# Fitting a minibinder to a methyltransferase

The site on this methyltransferase poses a mixed chemical problem: acidic side chains lie among nonpolar groups, exposed loop backbone and a few basic residues. Covering such a surface displaces water, and a binder has to compensate for the interactions that are lost.

Target sequence: MILQGDALEELRKLPDKCCSVCVTSPPYYNARDYGVADQLGTESSPEEYTCKLVEIFREVTRVLKDDGTLWLNIGDSYARHIEDGGIKRKDLIGIPWLLALALRSDGWYLRADIIWNKPNAMPESAKDRPARSHEYVFLLSKAAAYYYDAEAVKELAVGYDPKKPGRKRGNAKTFRGGTAYTHDQAKANSSEVDRGSHGLQRNETGKRNRRDVWTIATRPYKGAHLSTFPEELAKICILAGSKPGDTVLDPFSGSGTTGAAALKEGRNYIGIEINPDTCKIQEQRLAEAAQEGAKP

The starting design is a 74-residue minibinder that meets the site with its first and third helices.

Starting sequence: GRSRRRFRRVMRELLKLRREFRKYKKQGDKKGMRRILNKLKKILRNPSSRNPDVLAILLIMMIRRVRRAIRRAS

Folding the sequences together gives this model.
């Protein structure tokens, strides 16, 4: 379902605790022109941008179930002008951490600072610093205890070959029960409870708990000029943060990346988008994704 | 609790003061901008709860922006 309108206004119309997970990428600060007056991301200051987003995400906490999570994709930008609130030209503005810390102060639990590594990031011409090639995905939860399906998002261990499981030892002391990662250590270091675990059985699948640096290429939808995070990124967040049949929320839905990923994974979707032309692009994308998700 | 309520109140006040500041700046109303500056300074000086760091950063950023606007208006 797509709601055309202002994010905060449309969120206020939603019932309490009607969504399981929020996966979103708000318009980035210092973006030029989004074609709508007073659109988020066109603020004249980082402090105004931060305050407005905190208010919006406060409303998201009301809409989320008690064990709900927020997966927030946000990138930084460099200051273009001298002395924007004490930020010098060419300084990083610090938007991701300003926002994350403000959300934590507003009552969110800040649980992860995932790095989205973009291997196909655009080249930069600056000669006096490294080229920027990453963004953040912050994991925030409504409460201390939250839903997280670690099994659904496990990753293949580096160098694992299922045809040669004996050669994938990783660490010689970890094979066949002589590991530095014992059953007791694994329990102490994980929120995931491995009750039926056979310490030796972790090598059977070649999978490990998903780490917090995700290398995923950018992929725009059918030439849409509004770039958001890729469906692969949204899929990981959706699989970790929800069950099939749950409702996924995106208050800054854009061209529908989160919605497409949600429908393909058998979830329901609520997206909010202020720009009517972008809503039309999203409608077509969701119709295509619904056909794929409905396949037996 | 008490810290979260103060944080939320100040964040809302910052948005209100920002809107008022934009009006005064457009009008060239130096006295109005000075009123905004004094309100921001008062918020910053009041003891916040035990965790004011991000709030202090946001307040200082806005104060510097208002001071610059006052200087340019003269």
């Amino acid at each position: 379902m797509i709601l055309q309108g202002d994010a905060l206004e449309e969120l206020r119309k939603l019932p309490d605790k009607c969504c399981s997970v929020c996966v979103t990428s708000p318009p980035y600060y210092n973006a030029r022109d989004y074609g709508v007056a007073d659109q988020l991301g066109t603020e004249s200051s980082p402090e105004e941008y931060t305050c407005k987003l905190v208010e919006i995400f406060r409303e998201v906490t009301r809409v989320l179930k008690d064990d709900g999570t927020l997966w927030l994709n946000i990138g930084d930008s460099y200051a273009r002008h001298i002395e924007d609130g004490g930020i010098k030209r060419k300084d990083l503005i610090g938007i991701p951490w300003l926002l994350a810390l403000a959300l934590r102060s507003d009552g969110w639990y800040l649980r992860a600072d995932i790095i989205w590594n973009k291997p196909n990031a655009m080249p930069e011409s600056a000669k006096d610093r490294p080229a920027r090639s990453h963004e953040y995905v912050f994991l925030l939860s409504k409460a201390a205890a939250y839903y997280y399906d670690a099994e659904a998002v496990k990753e293949l261990a580096v160098g694992y070959d299922p045809k040669k499981p004996g050669r994938k030892r990783g660490n010689a002391k970890t094979f066949r029960g002589g590991t530095a990662y014992t059953h007791d250590q694994a329990k102490a270091n994980s929120s995931e409870v491995d009750r039926g675990s056979h310490g030796l059985q972790r090598n059977e699948t070649g999978k490990r708990n998903r780490r917090d640096v995700w290398t995923i290429a950018t992929r725009p939808y059918k030439g849409a000029h509004l770039s958001t995070f890729p469906e692969e990124l949204a899929k990981i967040c959706i699989l970790a943060g929800s069950k099939p049949g749950d409702t996924v929320l995106d208050p800054f839905s854009g061209s529908g990346t989160t919605g497409a990923a949600a429908l393909k994974e058998g979830r329901n979707y609520i997206g909010i988008e202020i720009n009517p032309d972008t809503c039309k692009i999203q409608e077509q994308r969701l119709a295509e994704a619904a056909q794929e998700g409905a396949k037996p | 609790g008490r810290s979260r309520r103060r944080f939320r109140r100040v964040m809302r006040e910052l948005l209100k003061l920002r809107r008022e500041f934009r009006k005064y700046k457009k009008q060239g109303d130096k006295k109005g901008m000075r009123r905004i500056l004094n309100k921001l300074k008062k918020i910053l000086r009041n003891p916040s709860s035990r965790n004011p760091d991000v709030l202090a950063i946001l307040l200082i950023m806005m104060i510097r922006r208002v001071r610059r606007a006052i200087r340019r208006a003269s």

All structures, and whether each change strengthens or weakens binding, are computed predictions that no measurement has confirmed.

## Valine in place of Met61

Q: What happens when binder Met61, in the third helix, becomes valine?

A: The change is predicted to be very harmful. Methionine rests against target Pro46 and Leu98, whereas the valine variant cannot be placed reliably. Valine is also nonpolar, but its short, branched side chain may not fit this patch. Met61 stays.

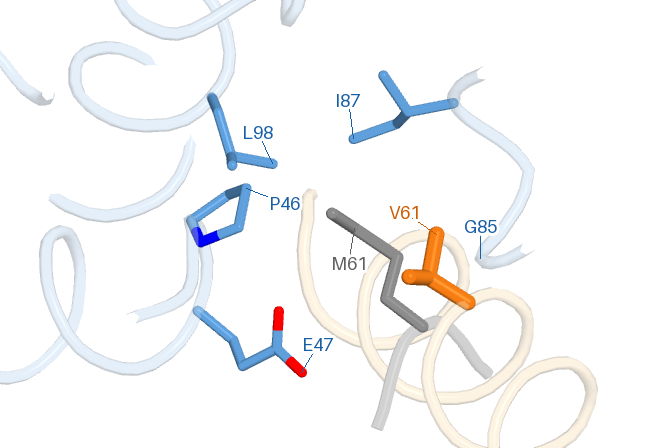
Valine (orange) in place of binder Met61 (gray), with target Pro46, Ile87 and Leu98 among the residues in blue. Here and below, any dashes link polar atoms that lie close in one sampled model; the text follows the consensus of the predictions, so the two can differ.

## Leucine in place of Met61

Q: How does leucine fare at the same position?

A: It is predicted to destabilize the complex, though less severely than valine. Whether the contacts with target Pro46 and Leu98 survive is unknown, because the binding geometry is uncertain. Together, the two variants suggest that methionine's reach and flexibility matter here.

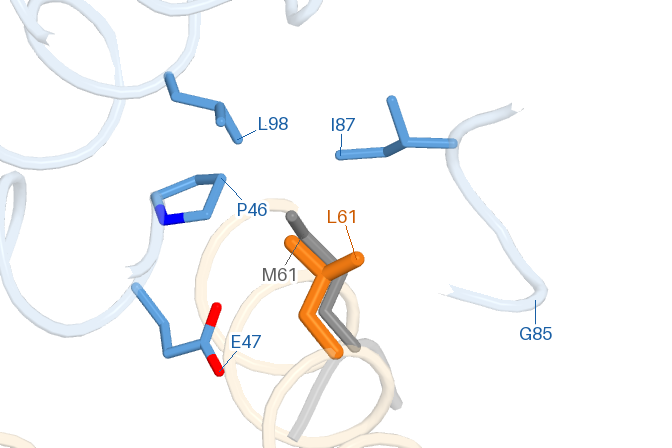
Leucine in place of binder Met61, with target Pro46, Ile87 and Leu98.

## Isoleucine in place of Arg8

Q: What follows when binder Arg8, in the first helix, becomes isoleucine?

A: This is predicted to destabilize the complex greatly. Arginine forms a salt bridge with target Asp106 and a hydrogen bond to its backbone, while touching the like-charged target Arg58. The variant has no dependable placement, but those bonds probably outweigh the repulsion. Arg8 is retained.

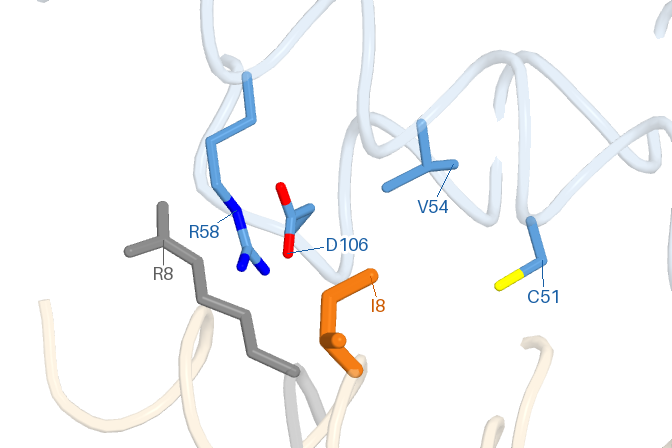
Isoleucine in place of binder Arg8, with target Arg58 and Asp106.

## Asparagine in place of Leu58

Q: What does asparagine do in place of binder Leu58, in the third helix?

A: It is predicted to be very harmful, so leucine stays. Leucine fits against target Glu47 and Thr50, while the variant's contacts are uncertain. Asparagine is similar in size, but burying its polar amide may be costly.

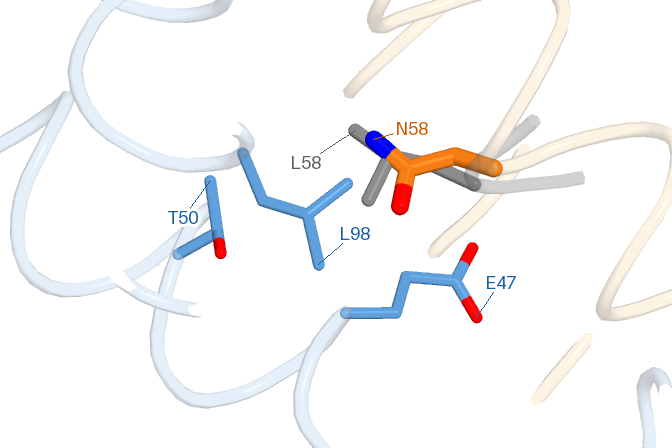
Asparagine in place of binder Leu58, with target Glu47, Thr50 and Leu98.

## Glutamate in place of Arg4

Q: What if glutamate reverses the charge of binder Arg4, early in the first helix?

A: The reversal is predicted to be harmful and is not kept. Arginine touches target Asp106 and Gly107, and glutamate retains only Gly107. Elsewhere, binder Arg22 comes near the similarly charged target Lys52. A negative side chain is plausibly a poor neighbor for the target's aspartate.

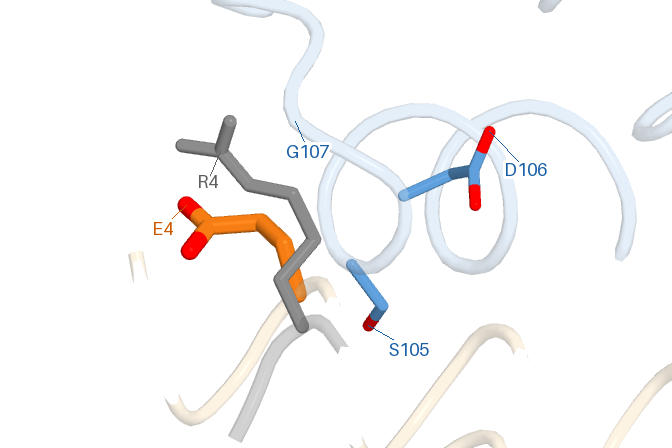
Glutamate in place of binder Arg4, with target Asp106 and Gly107.

## Proline in place of Arg65

Q: How does the complex respond to proline in place of binder Arg65, in the third helix?

A: Proline is predicted to destabilize it. Arginine forms salt bridges with target Glu47 and Asp84, touches Ser45 and hydrogen-bonds to the Ser44 backbone. The variant's position on the target is unclear, but proline cannot supply those bonds and may also distort the helix. Arg65 remains.

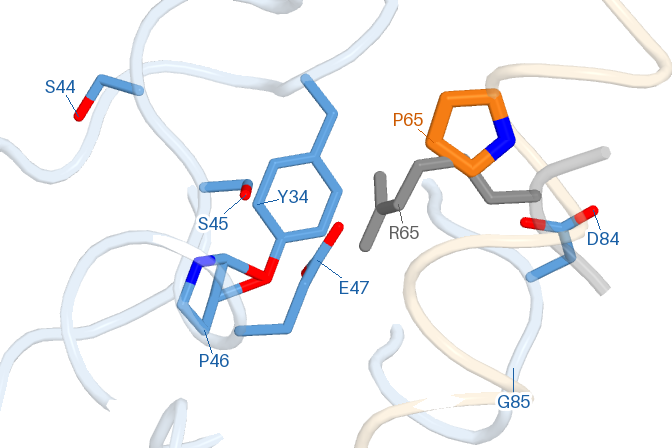
Proline in place of binder Arg65, with target Ser44, Ser45, Glu47 and Asp84.

## Lysine in place of Leu58

Q: What is the effect of lysine at binder position 58?

A: It is predicted to destabilize the complex severely. Leucine's neighbors are target Glu47 and Thr50, so lysine could in principle pair with the glutamate, yet no trustworthy arrangement emerges. The position seems to need nonpolar bulk more than a complementary charge.

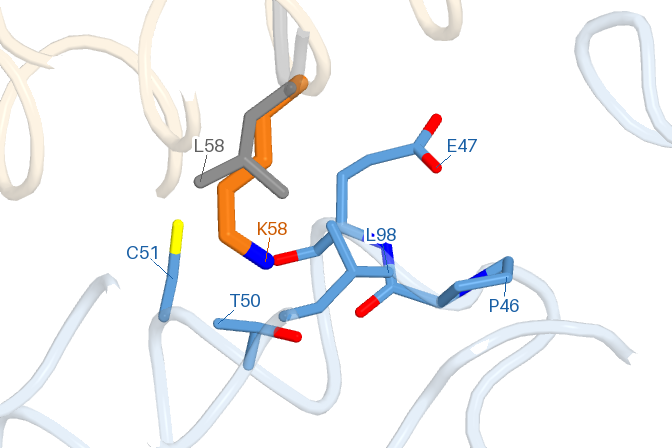
Lysine in place of binder Leu58, laid onto the earlier design's pose, with target Glu47 and Thr50.

## Serine in place of Leu58

Q: What about the smaller serine in place of binder Leu58?

A: This too is predicted to be very harmful. Its contacts cannot be assigned, but serine probably leaves a gap beside target Glu47 and Thr50. Asparagine, lysine and serine differ widely in size, which points to lost hydrophobic contact as their shared problem. Leu58 stays.

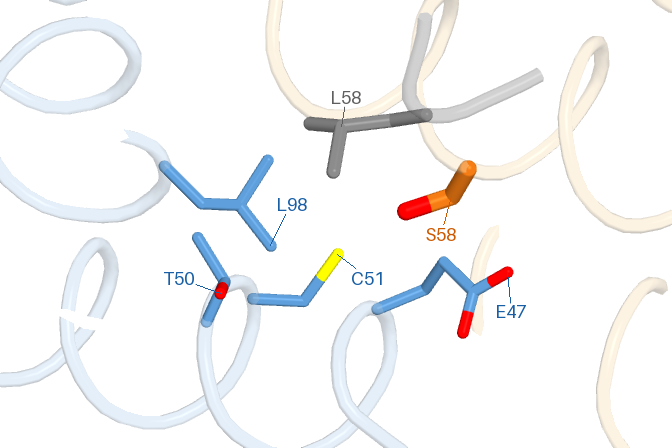
Serine in place of binder Leu58, with target Glu47 and Thr50.

## Leucine in place of Arg65

Q: How does leucine compare with arginine at binder position 65?

A: It is predicted to be very harmful, and the starting design remains the best design so far. Like proline, leucine cannot form arginine's salt bridges with target Glu47 and Asp84. Since leucine suits helices, lost polar bonding is the likelier cause. Neither variant has a reliable geometry to explain why leucine fares worse than proline.

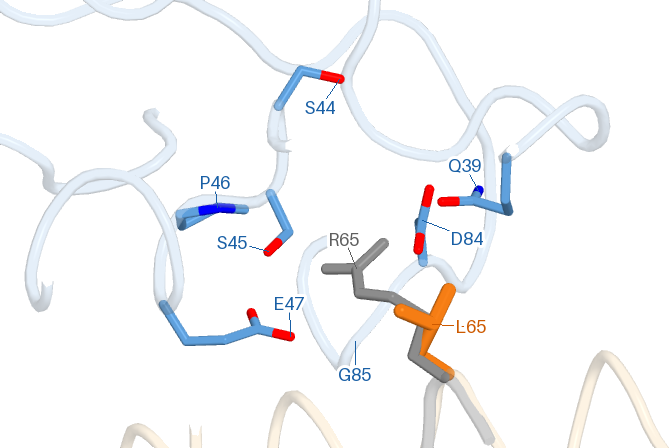
Leucine in place of binder Arg65, with target Ser44, Glu47 and Asp84.

## Phenylalanine in place of Met62

Q: What happens when binder Met62, in the third helix, becomes phenylalanine?

A: The change is predicted to be helpful, making this the best design so far. Both side chains lie against target Glu47, although a hydrogen bond from the binder's backbone to that residue disappears. The broad, rigid ring may cover the carbon portion of the glutamate better.

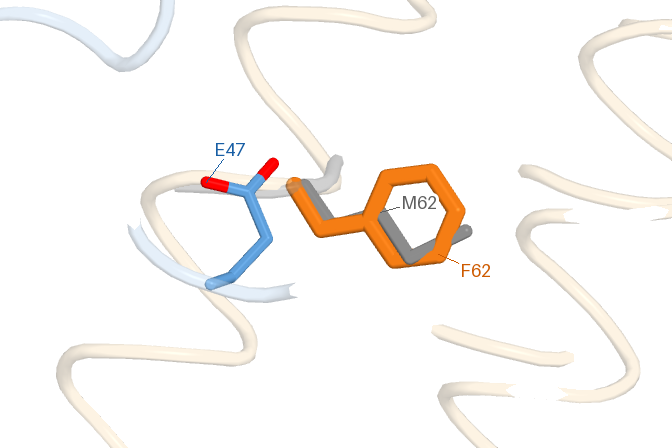
Phenylalanine in place of binder Met62, with target Glu47.

## Asparagine in place of Phe62

Q: What if the binder's new Phe62 becomes asparagine?

A: This is predicted to destabilize the complex, so Phe62 is carried forward. Asparagine trades the ring's contact with target Glu47 for a hydrogen bond, which may not repay the cost of shedding water.

Other shifts complicate that reading. Binder Met11 and Leu14 lose touch with target Val54 and Cys51, respectively, and binder Arg12 moves away from target Arg58. Binder Leu15 reaches target Glu48, while binder Arg68 bonds to the backbone of target Glu83.

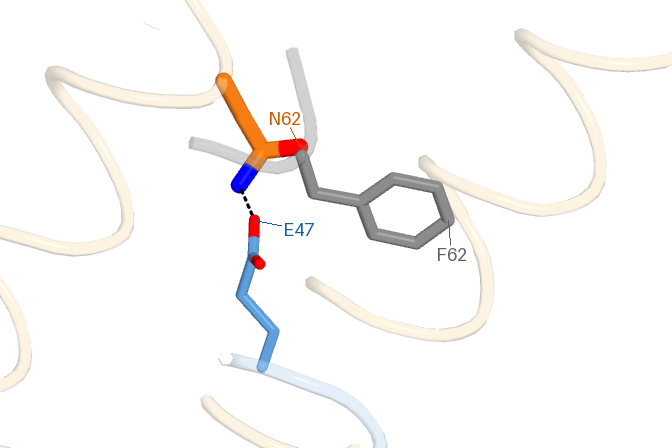
Asparagine in place of binder Phe62, with target Glu47.

## Phenylalanine in place of Arg18

Q: What does phenylalanine do in place of binder Arg18, in the first helix?

A: It is predicted to stabilize the complex greatly, and it joins Phe62 in the best design so far. Arginine touches target Glu48 and forms a salt bridge with it. The ring gives up that bridge but spreads across target Glu47, Glu48 and Cys51, and this wider coverage is probably worth more than the charge pair.

Elsewhere, binder Leu15 gains target Glu55, binder Met61 exchanges a contact with target Ile87 for one with Glu47, and binder Arg8 sits less snugly against target Asp106 while staying bonded to it.

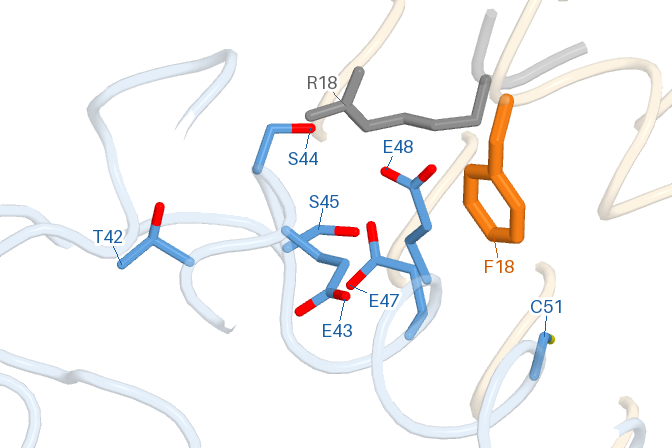
Phenylalanine in place of binder Arg18, with target Glu47, Glu48 and Cys51.

## Lysine in place of Arg22

Q: How does lysine fare in place of binder Arg22, further along the first helix?

A: It is predicted to be harmless but brings no clear gain, so Arg22 stays. Either residue forms a salt bridge with target Glu48 near the positive target Lys52, suggesting that either can supply the charge. Binder Arg8 also regains its close fit with target Asp106.

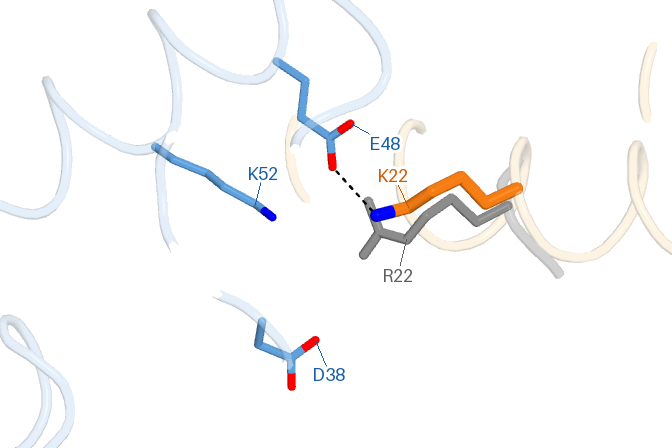
Lysine in place of binder Arg22, with target Glu48 and Lys52.

## Asparagine in place of Arg64

Q: What follows when binder Arg64, in the third helix, becomes asparagine?

A: Predicted stability is essentially unchanged, and Arg64 is kept. Asparagine preserves the contact with target Gly85 and adds a hydrogen bond to its backbone, while binder Arg4 picks up target Gly107. The new bond may merely replace one with water.

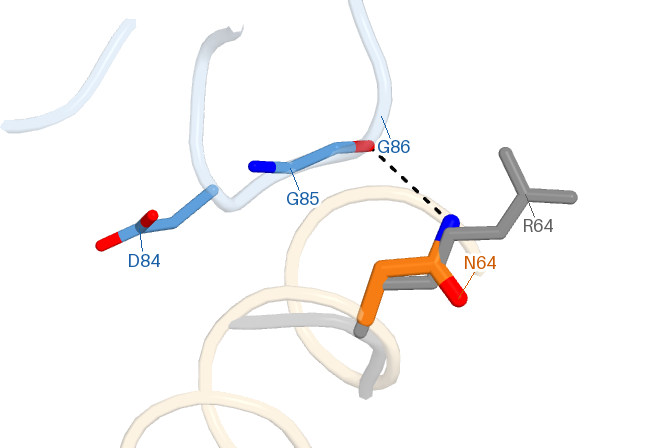
Asparagine in place of binder Arg64, with target Asp84, Gly85 and Gly86.

## Valine in place of Met11

Q: What is the effect of valine in place of binder Met11, in the first helix?

A: The change is predicted to be harmless, with no clear benefit, and is not carried forward. Methionine reaches target Cys51 and Val54, but valine reaches only Cys51. New contacts of binder Arg4 with target Gly107 and binder Pro52 with target Ser105 may offset the loss.

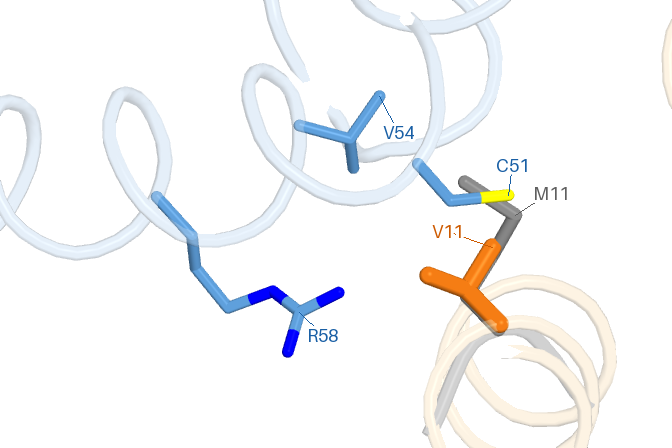
Valine in place of binder Met11, with target Cys51 and Val54.

## The resulting design

The best design overall has phenylalanine in place of both Arg18 and Met62, and is predicted to form a much more stable complex than the starting design.

Final sequence: GRSRRRFRRVMRELLKLFREFRKYKKQGDKKGMRRILNKLKKILRNPSSRNPDVLAILLIMFIRRVRRAIRRAS

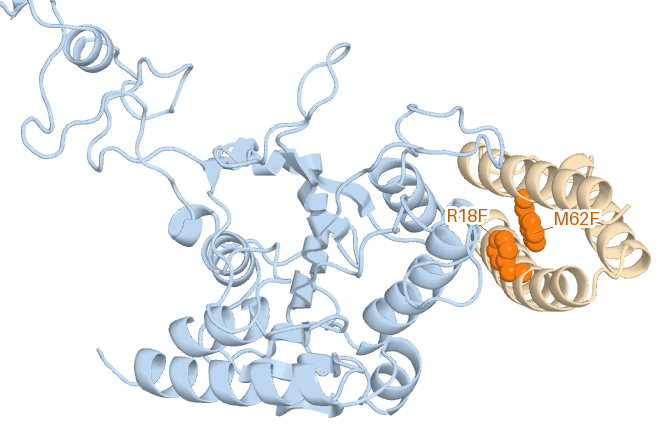
The final complex, with the target in pale blue, the binder in pale orange, and binder Phe18 and Phe62 as orange spheres.

## What this target wants from a binder

The predictions favor hydrophobic coverage of the target helix around Glu47, Glu48, Thr50 and Cys51, despite its acidity. Phenylalanine suits binder positions 18 and 62, with the larger gain at 18. Leucine suits binder position 58, and long, flexible methionine suits 61, facing target Pro46 and Leu98.

Around this center, they favor arginine at binder positions 4 and 8, beside target Asp106, and at 65, beside target Glu47 and Asp84. The binder has more latitude at 11, 22 and 64, which tolerate valine, lysine and asparagine, respectively.

The binder changes they disfavor are polar residues at 58 or 62, branched replacements at 61, a negative charge at 4, and nonpolar replacements at 8 or 65. An added hydrogen bond alone is no assurance of better predicted binding.